The target, a VOC family protein from Streptosporangiaceae, posed a problem of mixed chemistry. Its site combined strands bearing aromatic and aliphatic side chains with loops rich in aspartate and arginine, so a binder had to cover greasy surface while satisfying nearby charges and backbone groups.

Target sequence: MTLGITHLVHANVVCADFDRSFDFYTRVLGARLIGRVFEFDAAADFQAILDVTGSVRCKAALLTWSDDDAATYLDLLCFADERGEPVPRTAKQPGLARLGLRVRDMTATLARIREHDVPVVAGPVTLTPMPGRHRHVLTIRDPDGTMLNLMEFPELGSGRG

Starting design, an 80-residue minibinder: MTQKELRKKIKELFRKNMSDEDFEELWELGKELVKKVKEDPDSPENEASRASLQRVFHVLTYWYDNQGQEVPEELEELQV

Here is the predicted structure of the unmutated complex.
């Protein structure tokens, strides 16, 4: 008997400065807004599902990189009244460590990351998890220190080779 | 409209800077898509449509919250 979980619908990223993080994800990383930016008070709802107390005035944006409705999307949240301090995470620290994002072209990705002075944790490196399979990986941080793995999967040559 | 056509219109709305009229249209498209899913429980289109409806639900929930309005009970019908 299982819970019947079907997919990962979204991930939430809480940010200290909504405009800064929204600009980063949309303008720098190319995410597209689903609908509109919303601002609201969700105290009753968040108390019911997250056990949050106090003011819960929020600003939120739903963000995607895909035209596929089934793709996991990002729910970017900012709590206006009781912002938490960022907790810098290292790769070995237990908990949610990072998000993986697929990129089309690592060379172009690096140029954009450098143009916008995005903090780089590591890479790019090429990994070969099995013969004939390569990936290029770059690890960066978002404005609040969230680690993002940017991954390119180079096209292999034509078949029959 | 077919499920594919409804999902296409929903995606077009999501790409706009949505007005209140656009959210009303989204709600109507969502209700119509639910009806299509229920009419054909074995359709190969249903999984994609359920994913689309989950996004519609999330967006509309935030829209009602943004308006300071109580989220209608019928909004839960989008979760098929």
């Amino acid at each position: 008997m299982t819970l019947g979980i079907t997919h990962l619908v979204h991930a939430n990223v809480v940010c200290a400065d909504f405009d800064r993080s929204f600009d980063f994800y949309t303008r720098v990383l190319g995410a597209r807004l689903i609908g509109r930016v919303f601002e609201f008070d969700a105290a009753a709802d968040f108390q019911a599902i997250l056990d949050v107390t106090g003011s819960v005035r929020c600003k939120a944006a739903l963000l995607t990189w895909s035209d596929d409705d089934a793709a996991t999307y990002l729910d970017l949240l900012c709590f206006a009244d009781e912002r938490g301090e960022p907790v810098p995470r290292t790769a070995k620290q237990p908990g949610l460590a990072r998000l993986g994002l697929r990129v089309r072209d690592m060379t172009a990705t690096l140029a954009r990351i450098r143009e916008h002075d995005v903090p780089v944790v590591a890479g790019p490196v090429t990994l070969t998890p099995m013969p004939g399979r390569h990936r290029h990986v770059l690890t960066i941080r978002d404005p609040d220190g969230t680690m993002l793995n940017l991954m390119e999967f180079p096209e292999l040559g034509s078949g029959r080779g | 409209m077919t499920q594919k056509e409804l999902r296409k219109k929903i995606k077009e709305l999501f790409r706009k800077n949505m007005s209140d009229e656009d959210f009303e249209e989204l709600w109507e498209l969502g209700k119509e898509l639910v009806k299509k899913v229920k009419e054909d429980p074995d359709s190969p289109e249903n999984e994609a449509s359920r994913a689309s409806l989950q996004r519609v639900f999330h967006v509309l929930t935030y829209w009602y919250d943004n308006q300071g309005q109580e989220v209608p009970e019928e909004l839960e019908e989008l979760q098929v």

All structures and binding effects were predicted from modelled interfaces, not measured. Each trial altered the parent sequence, meaning the best design up to that point. Substituted positions always belong to the binder.

## Trial 1: positions 51 and 66

A to L at position 51 with N to Y at position 66, both in helix 3, was predicted to be detrimental to binding relative to the parent sequence. L51 kept alanine's contact with target A70 and also reached H7. Y66 lay against target R36 and F38 but lacked asparagine's hydrogen bond to the E39 backbone, a loss that may have outweighed the added packing.

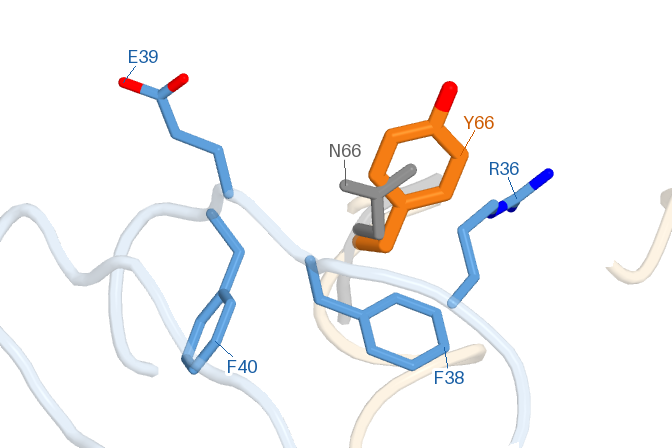
N to Y at position 66 near target R36, F38, E39 and F40, with the old side chain gray, the new one orange and target residues blue. The close-ups each come from a single predicted structure, whose polar contacts are dashed; some don't hold up in repeat predictions, and the text doesn't count them.

## Trial 2: positions 51 and 54

The variant with A to V at position 51 and Q to E at position 54 probably bound worse, according to the prediction. V51 touched only target A70, as alanine had. Position 54, also in helix 3, traded packing on target V9 for a hydrogen bond to H7, while binder S52 lost its hold on target D69. The new bond apparently did not repay these losses.

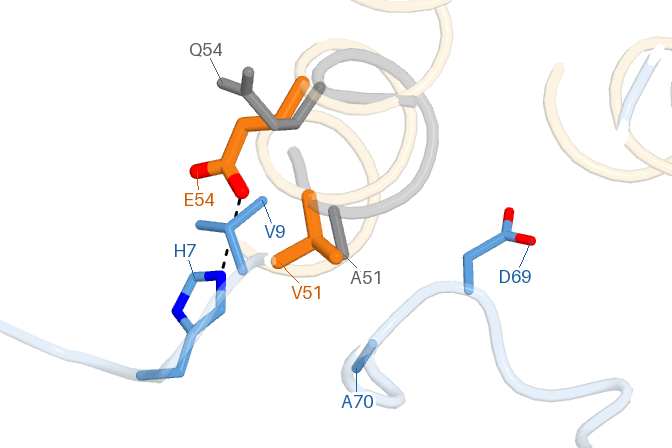
A to V at position 51 and Q to E at position 54, near target H7, V9, D69 and A70.

## Trial 3: positions 23 and 55

After F to Y at position 23 and R to L at position 55, the binder was expected to bind far more loosely. No reliable complex emerged. In the parent sequence, F23 in helix 2 rested on target R36 and F38. R55 in helix 3 packed against target I34, D69 and Y73 and hydrogen-bonded to the backbone of D69 and A71, which a leucine side chain cannot do.

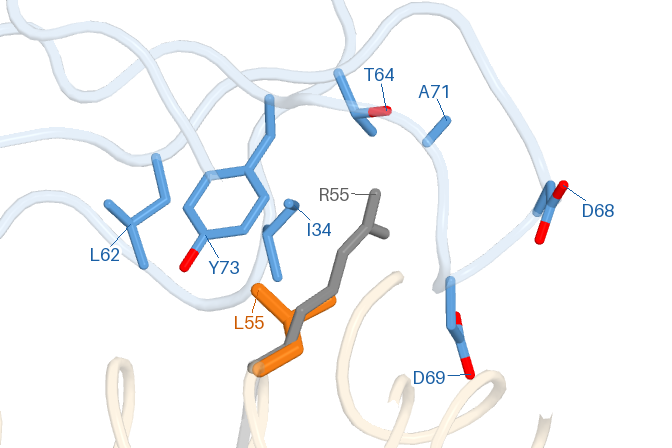
R to L at position 55, near target I34, L62, T64, D68, D69, A71 and Y73.

## Trial 4: positions 23 and 51

With F to Y at position 23 and A to I at position 51, predicted binding trailed far behind that of the parent sequence. Again the binder could not be placed reliably. Tyrosine's hydroxyl may have fitted poorly beside target R36 and F38, although it was never tested alone, and the branched isoleucine near A70 could have contributed.

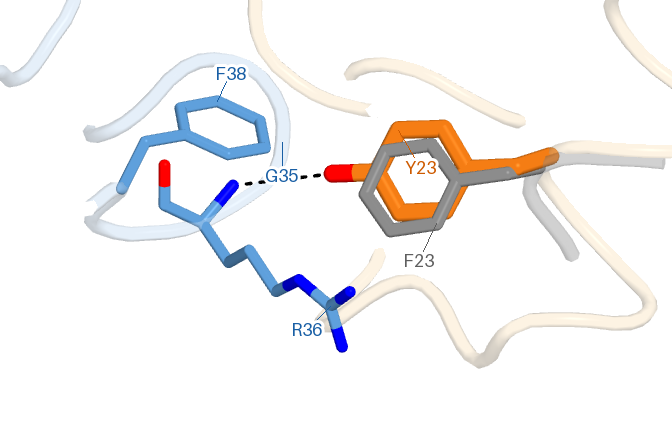
F to Y at position 23, near target G35, R36 and F38.

## Trial 5: positions 14 and 55

F to Y at position 14 with R to E at position 55 was predicted to be highly detrimental. The binding geometry became uncertain. F14 in helix 1 had covered target I34 and formed a backbone hydrogen bond with G35. Glutamate at 55 could not donate arginine's hydrogen bonds and would plausibly be repelled by the target's acidic D67–D69 loop.

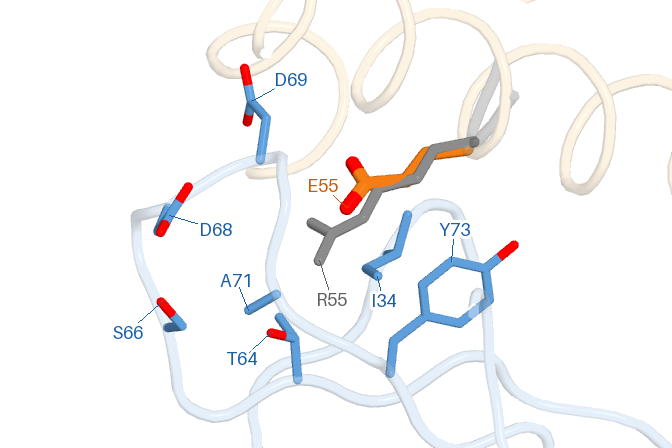
R to E at position 55, near target I34, T64, S66, D68, D69, A71 and Y73.

## Trial 6: positions 23 and 51

The variant with F to V at position 23 and A to K at position 51 bound worse in the prediction. Valine, probably too short, lost steady contact with target R36 and F38. K51 reached target H7 as well as A70, and binder V59 met F38, but binder K11 and S52 stopped packing against target D69.

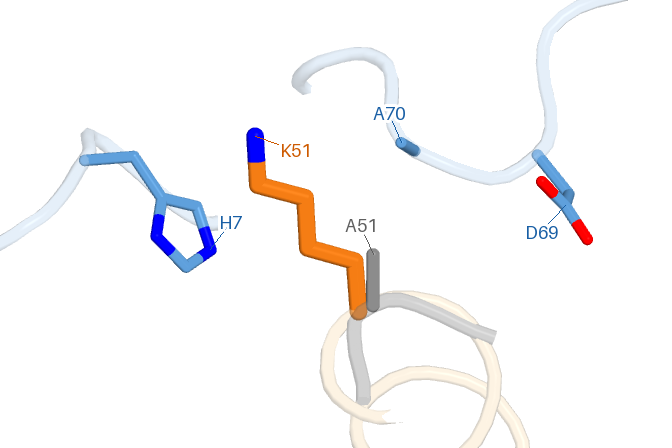
A to K at position 51, near target H7, D69 and A70.

## Trial 7: positions 11 and 55

After K to Y at position 11 and R to H at position 55, the modelled binder likely bound much more loosely. No dependable arrangement was found. K11 in helix 1 had hydrogen-bonded to the backbone of target D67 and touched D69. Together, the substitutions stripped two long, positive side chains from beside that acidic loop.

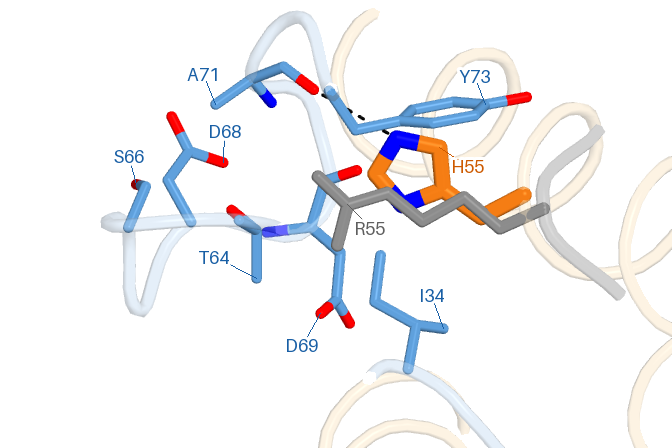
R to H at position 55, near target I34, T64, S66, D68, D69, A71 and Y73.

## Trial 8: positions 7 and 14

With R to K at position 7 and F to E at position 14, computed binding fell far short of the parent sequence's. The complex was too uncertain to yield contacts. R7 in helix 1 had no steady partner and lysine preserved its charge, so the likelier cause was replacing the ring on hydrophobic target I34 with a carboxylate.

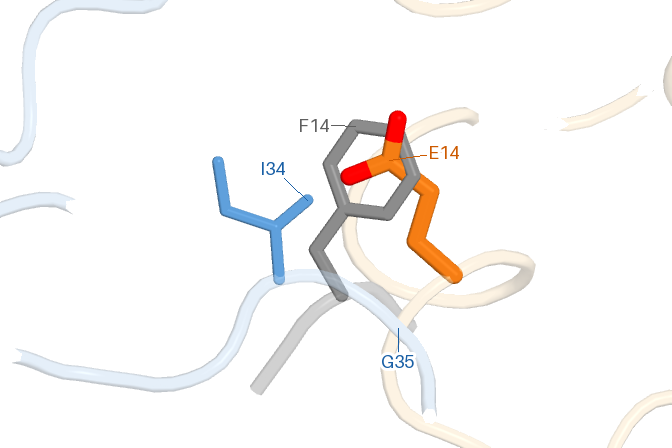
F to E at position 14, near target I34 and G35.

## Trial 9: positions 51 and 65

A to Y at position 51 with D to N at position 65 was predicted to be beneficial. Y51 extended alanine's contact with target A70 to H7 and D69. N65 in helix 3 still packed on target F40, without aspartate's negative charge close to D45. Broader packing or reduced repulsion could explain the gain, despite binder R55 losing its bond to the target D69 backbone. This variant became the parent sequence.

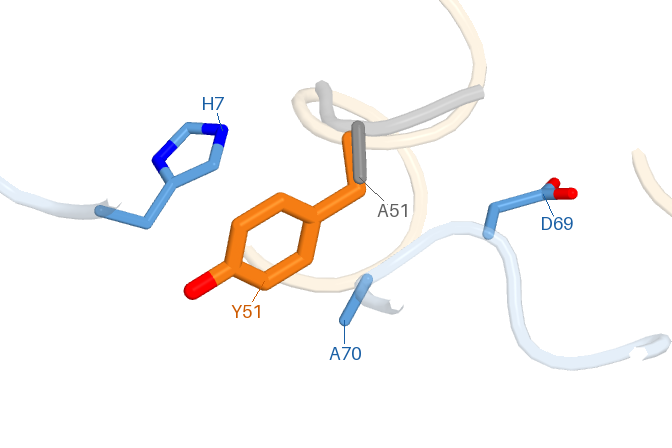
A to Y at position 51, near target H7, D69 and A70.

## Trial 10: positions 18 and 66

The variant with M to L at position 18 and N to R at position 66 probably bound worse, as modelled. L18, in the loop after helix 1, preserved methionine's contacts with target G35 and R36. R66 packed on target R36 and F38, but lost the E39 backbone bond and brought positive charge close to R36, making it the likelier liability.

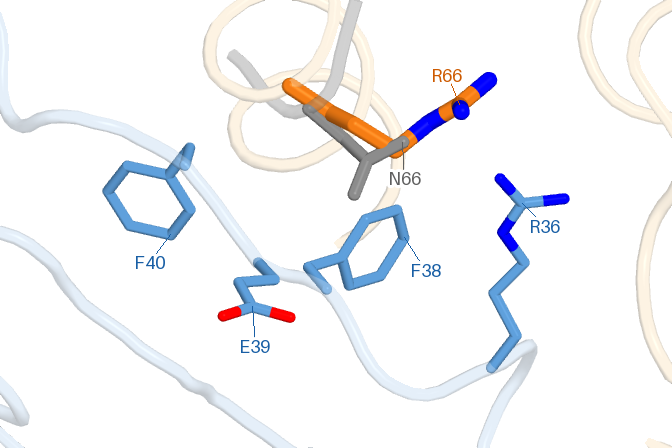
N to R at position 66, near target R36, F38, E39 and F40.

## Trial 11: positions 51 and 66

After Y to N at position 51 and N to D at position 66, the binder was expected to bind tighter. N51 replaced packing on target H7 with a hydrogen bond and still touched D69 and A70. D66 kept the target F38 contact and E39 backbone bond, adding a salt bridge to R36.

Binder R7 and K11 also formed salt bridges to target D69, and binder A48 packed against it, while S52 let go of D69 and R55 of I34. Better polar pairing plausibly drove the gain, and both substitutions entered the parent sequence.

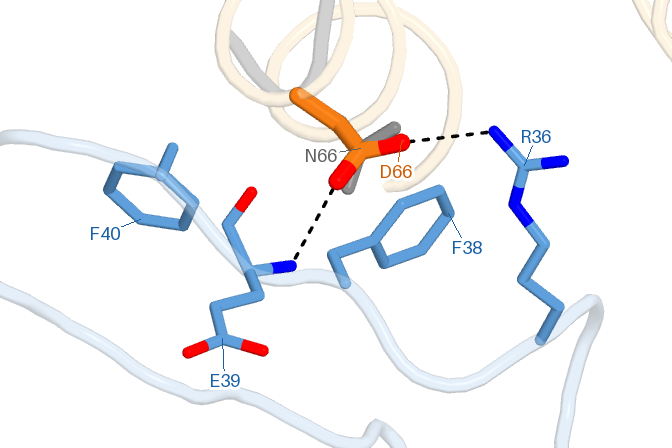
N to D at position 66, near target R36, F38, E39 and F40.

## Trial 12: positions 48 and 65

With A to G at position 48 and N to S at position 65, predicted binding resembled that of the parent sequence. G48 in helix 3 only grazed target D69, while S65 still packed on F40. Alanine's contact seemed dispensable, and another neutral polar residue appeared acceptable at 65. The parent sequence was retained.

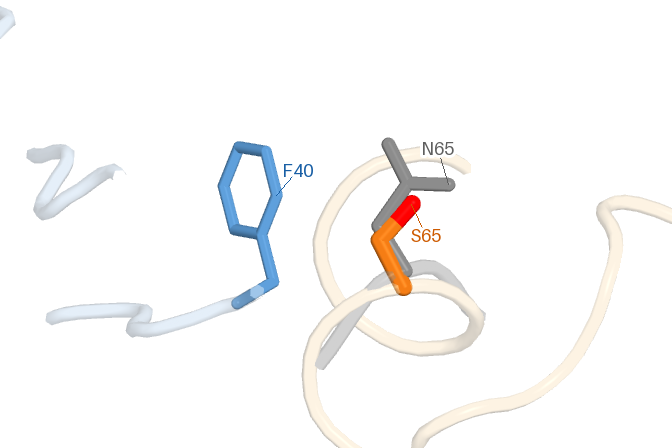
N to S at position 65, near target F40.

## Trial 13: positions 11 and 55

K to R at position 11 with R to K at position 55 was predicted to be roughly neutral. R11 kept the salt bridge to target D69, though packing replaced the hydrogen bond to D67. K55 still lay on target Y73 and bonded to the backbone of D68 and D69, where arginine had used D68 and A71. Either long, positive side chain seemed to serve, and the parent sequence stayed.

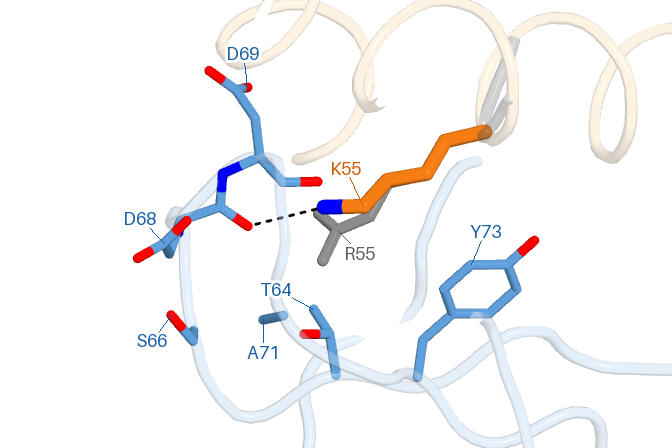
R to K at position 55, near target T64, S66, D68, D69, A71 and Y73.

## Trial 14: positions 55 and 62

The variant with R to E at position 55 and Y to F at position 62 bound far worse in the prediction. It had no trustworthy placement. Binder Y62 in helix 3 had nestled among target F38, F40, A60 and L62 and hydrogen-bonded to D75. Phenylalanine lacks the hydroxyl for that bond, but its cost could not be separated from the charge reversal at 55.

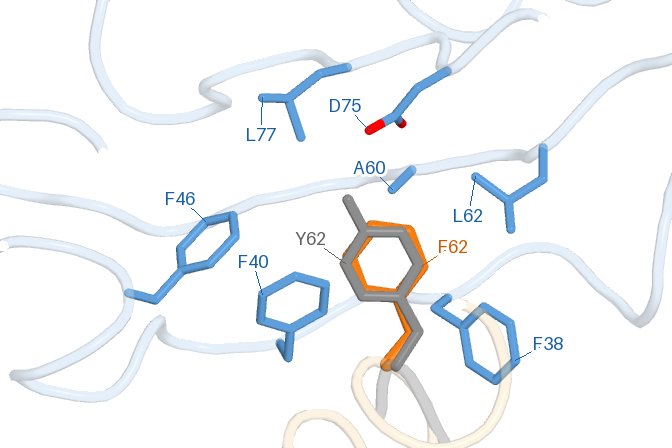
Y to F at position 62, near target F38, F40, F46, A60, L62, D75 and L77.

## Trial 15: positions 23 and 64

After F to M at position 23 and Y to F at position 64, the binder was predicted to bind tighter. M23 kept phenylalanine's contacts with target R36 and F38, while position 64 in helix 3 had no steady target contact before or after. Binder V59 gained packing on F38, but binder D66 lost its salt bridge to R36. Flexible methionine may have fitted better, though the contacts did not clearly explain the gain. Both substitutions were kept.

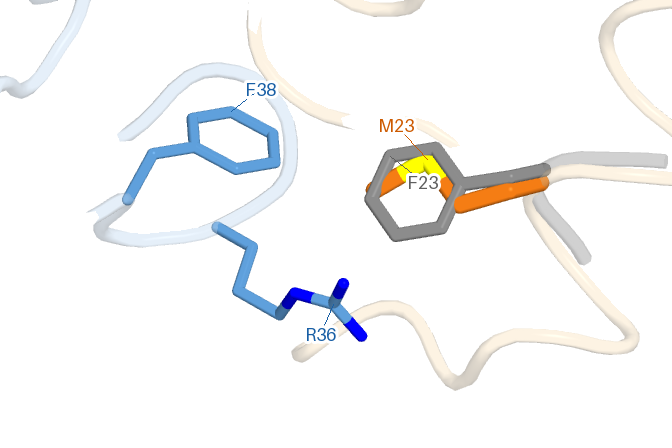
F to M at position 23, near target R36 and F38.

## What the target wants

The best design came from trial 15, with predicted binding far better than at the start and a confidently modelled interface. It differed from the starting design by M23, N51, F64, N65 and D66.

Final sequence: MTQKELRKKIKELFRKNMSDEDMEELWELGKELVKKVKEDPDSPENEASRNSLQRVFHVLTYWFNDQGQEVPEELEELQV

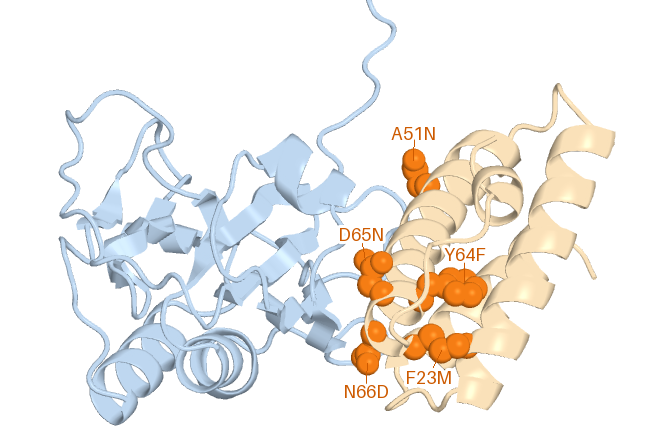
The final complex, with the target pale blue, the binder pale orange and side chains that differ from the start as orange spheres.

Because substitutions came in pairs, preferences at single positions remained inferences. On the target's hydrophobic surface, the predictions favored keeping binder F14 on I34 and methionine or phenylalanine at 23 against R36 and F38. Binder H58 and Y62 combined ring packing with hydrogen bonds to target D75, though H58 was never varied.

Beside the target's acidic loop, they favored lysine or arginine at binder positions 11 and 55, supported by salt bridges from binder R7 and R15, with D20 pairing with target R36. They also favored asparagine at 51 for target H7, a neutral polar residue at 65 beside target F40, and aspartate or asparagine at 66 to bond with the target E39 backbone.

The changes to avoid, judging by the predictions, were loss of positive charge at 55, tyrosine or glutamate at 14, tyrosine or valine at 23, and bulky residues at 66 that gave up the backbone bond.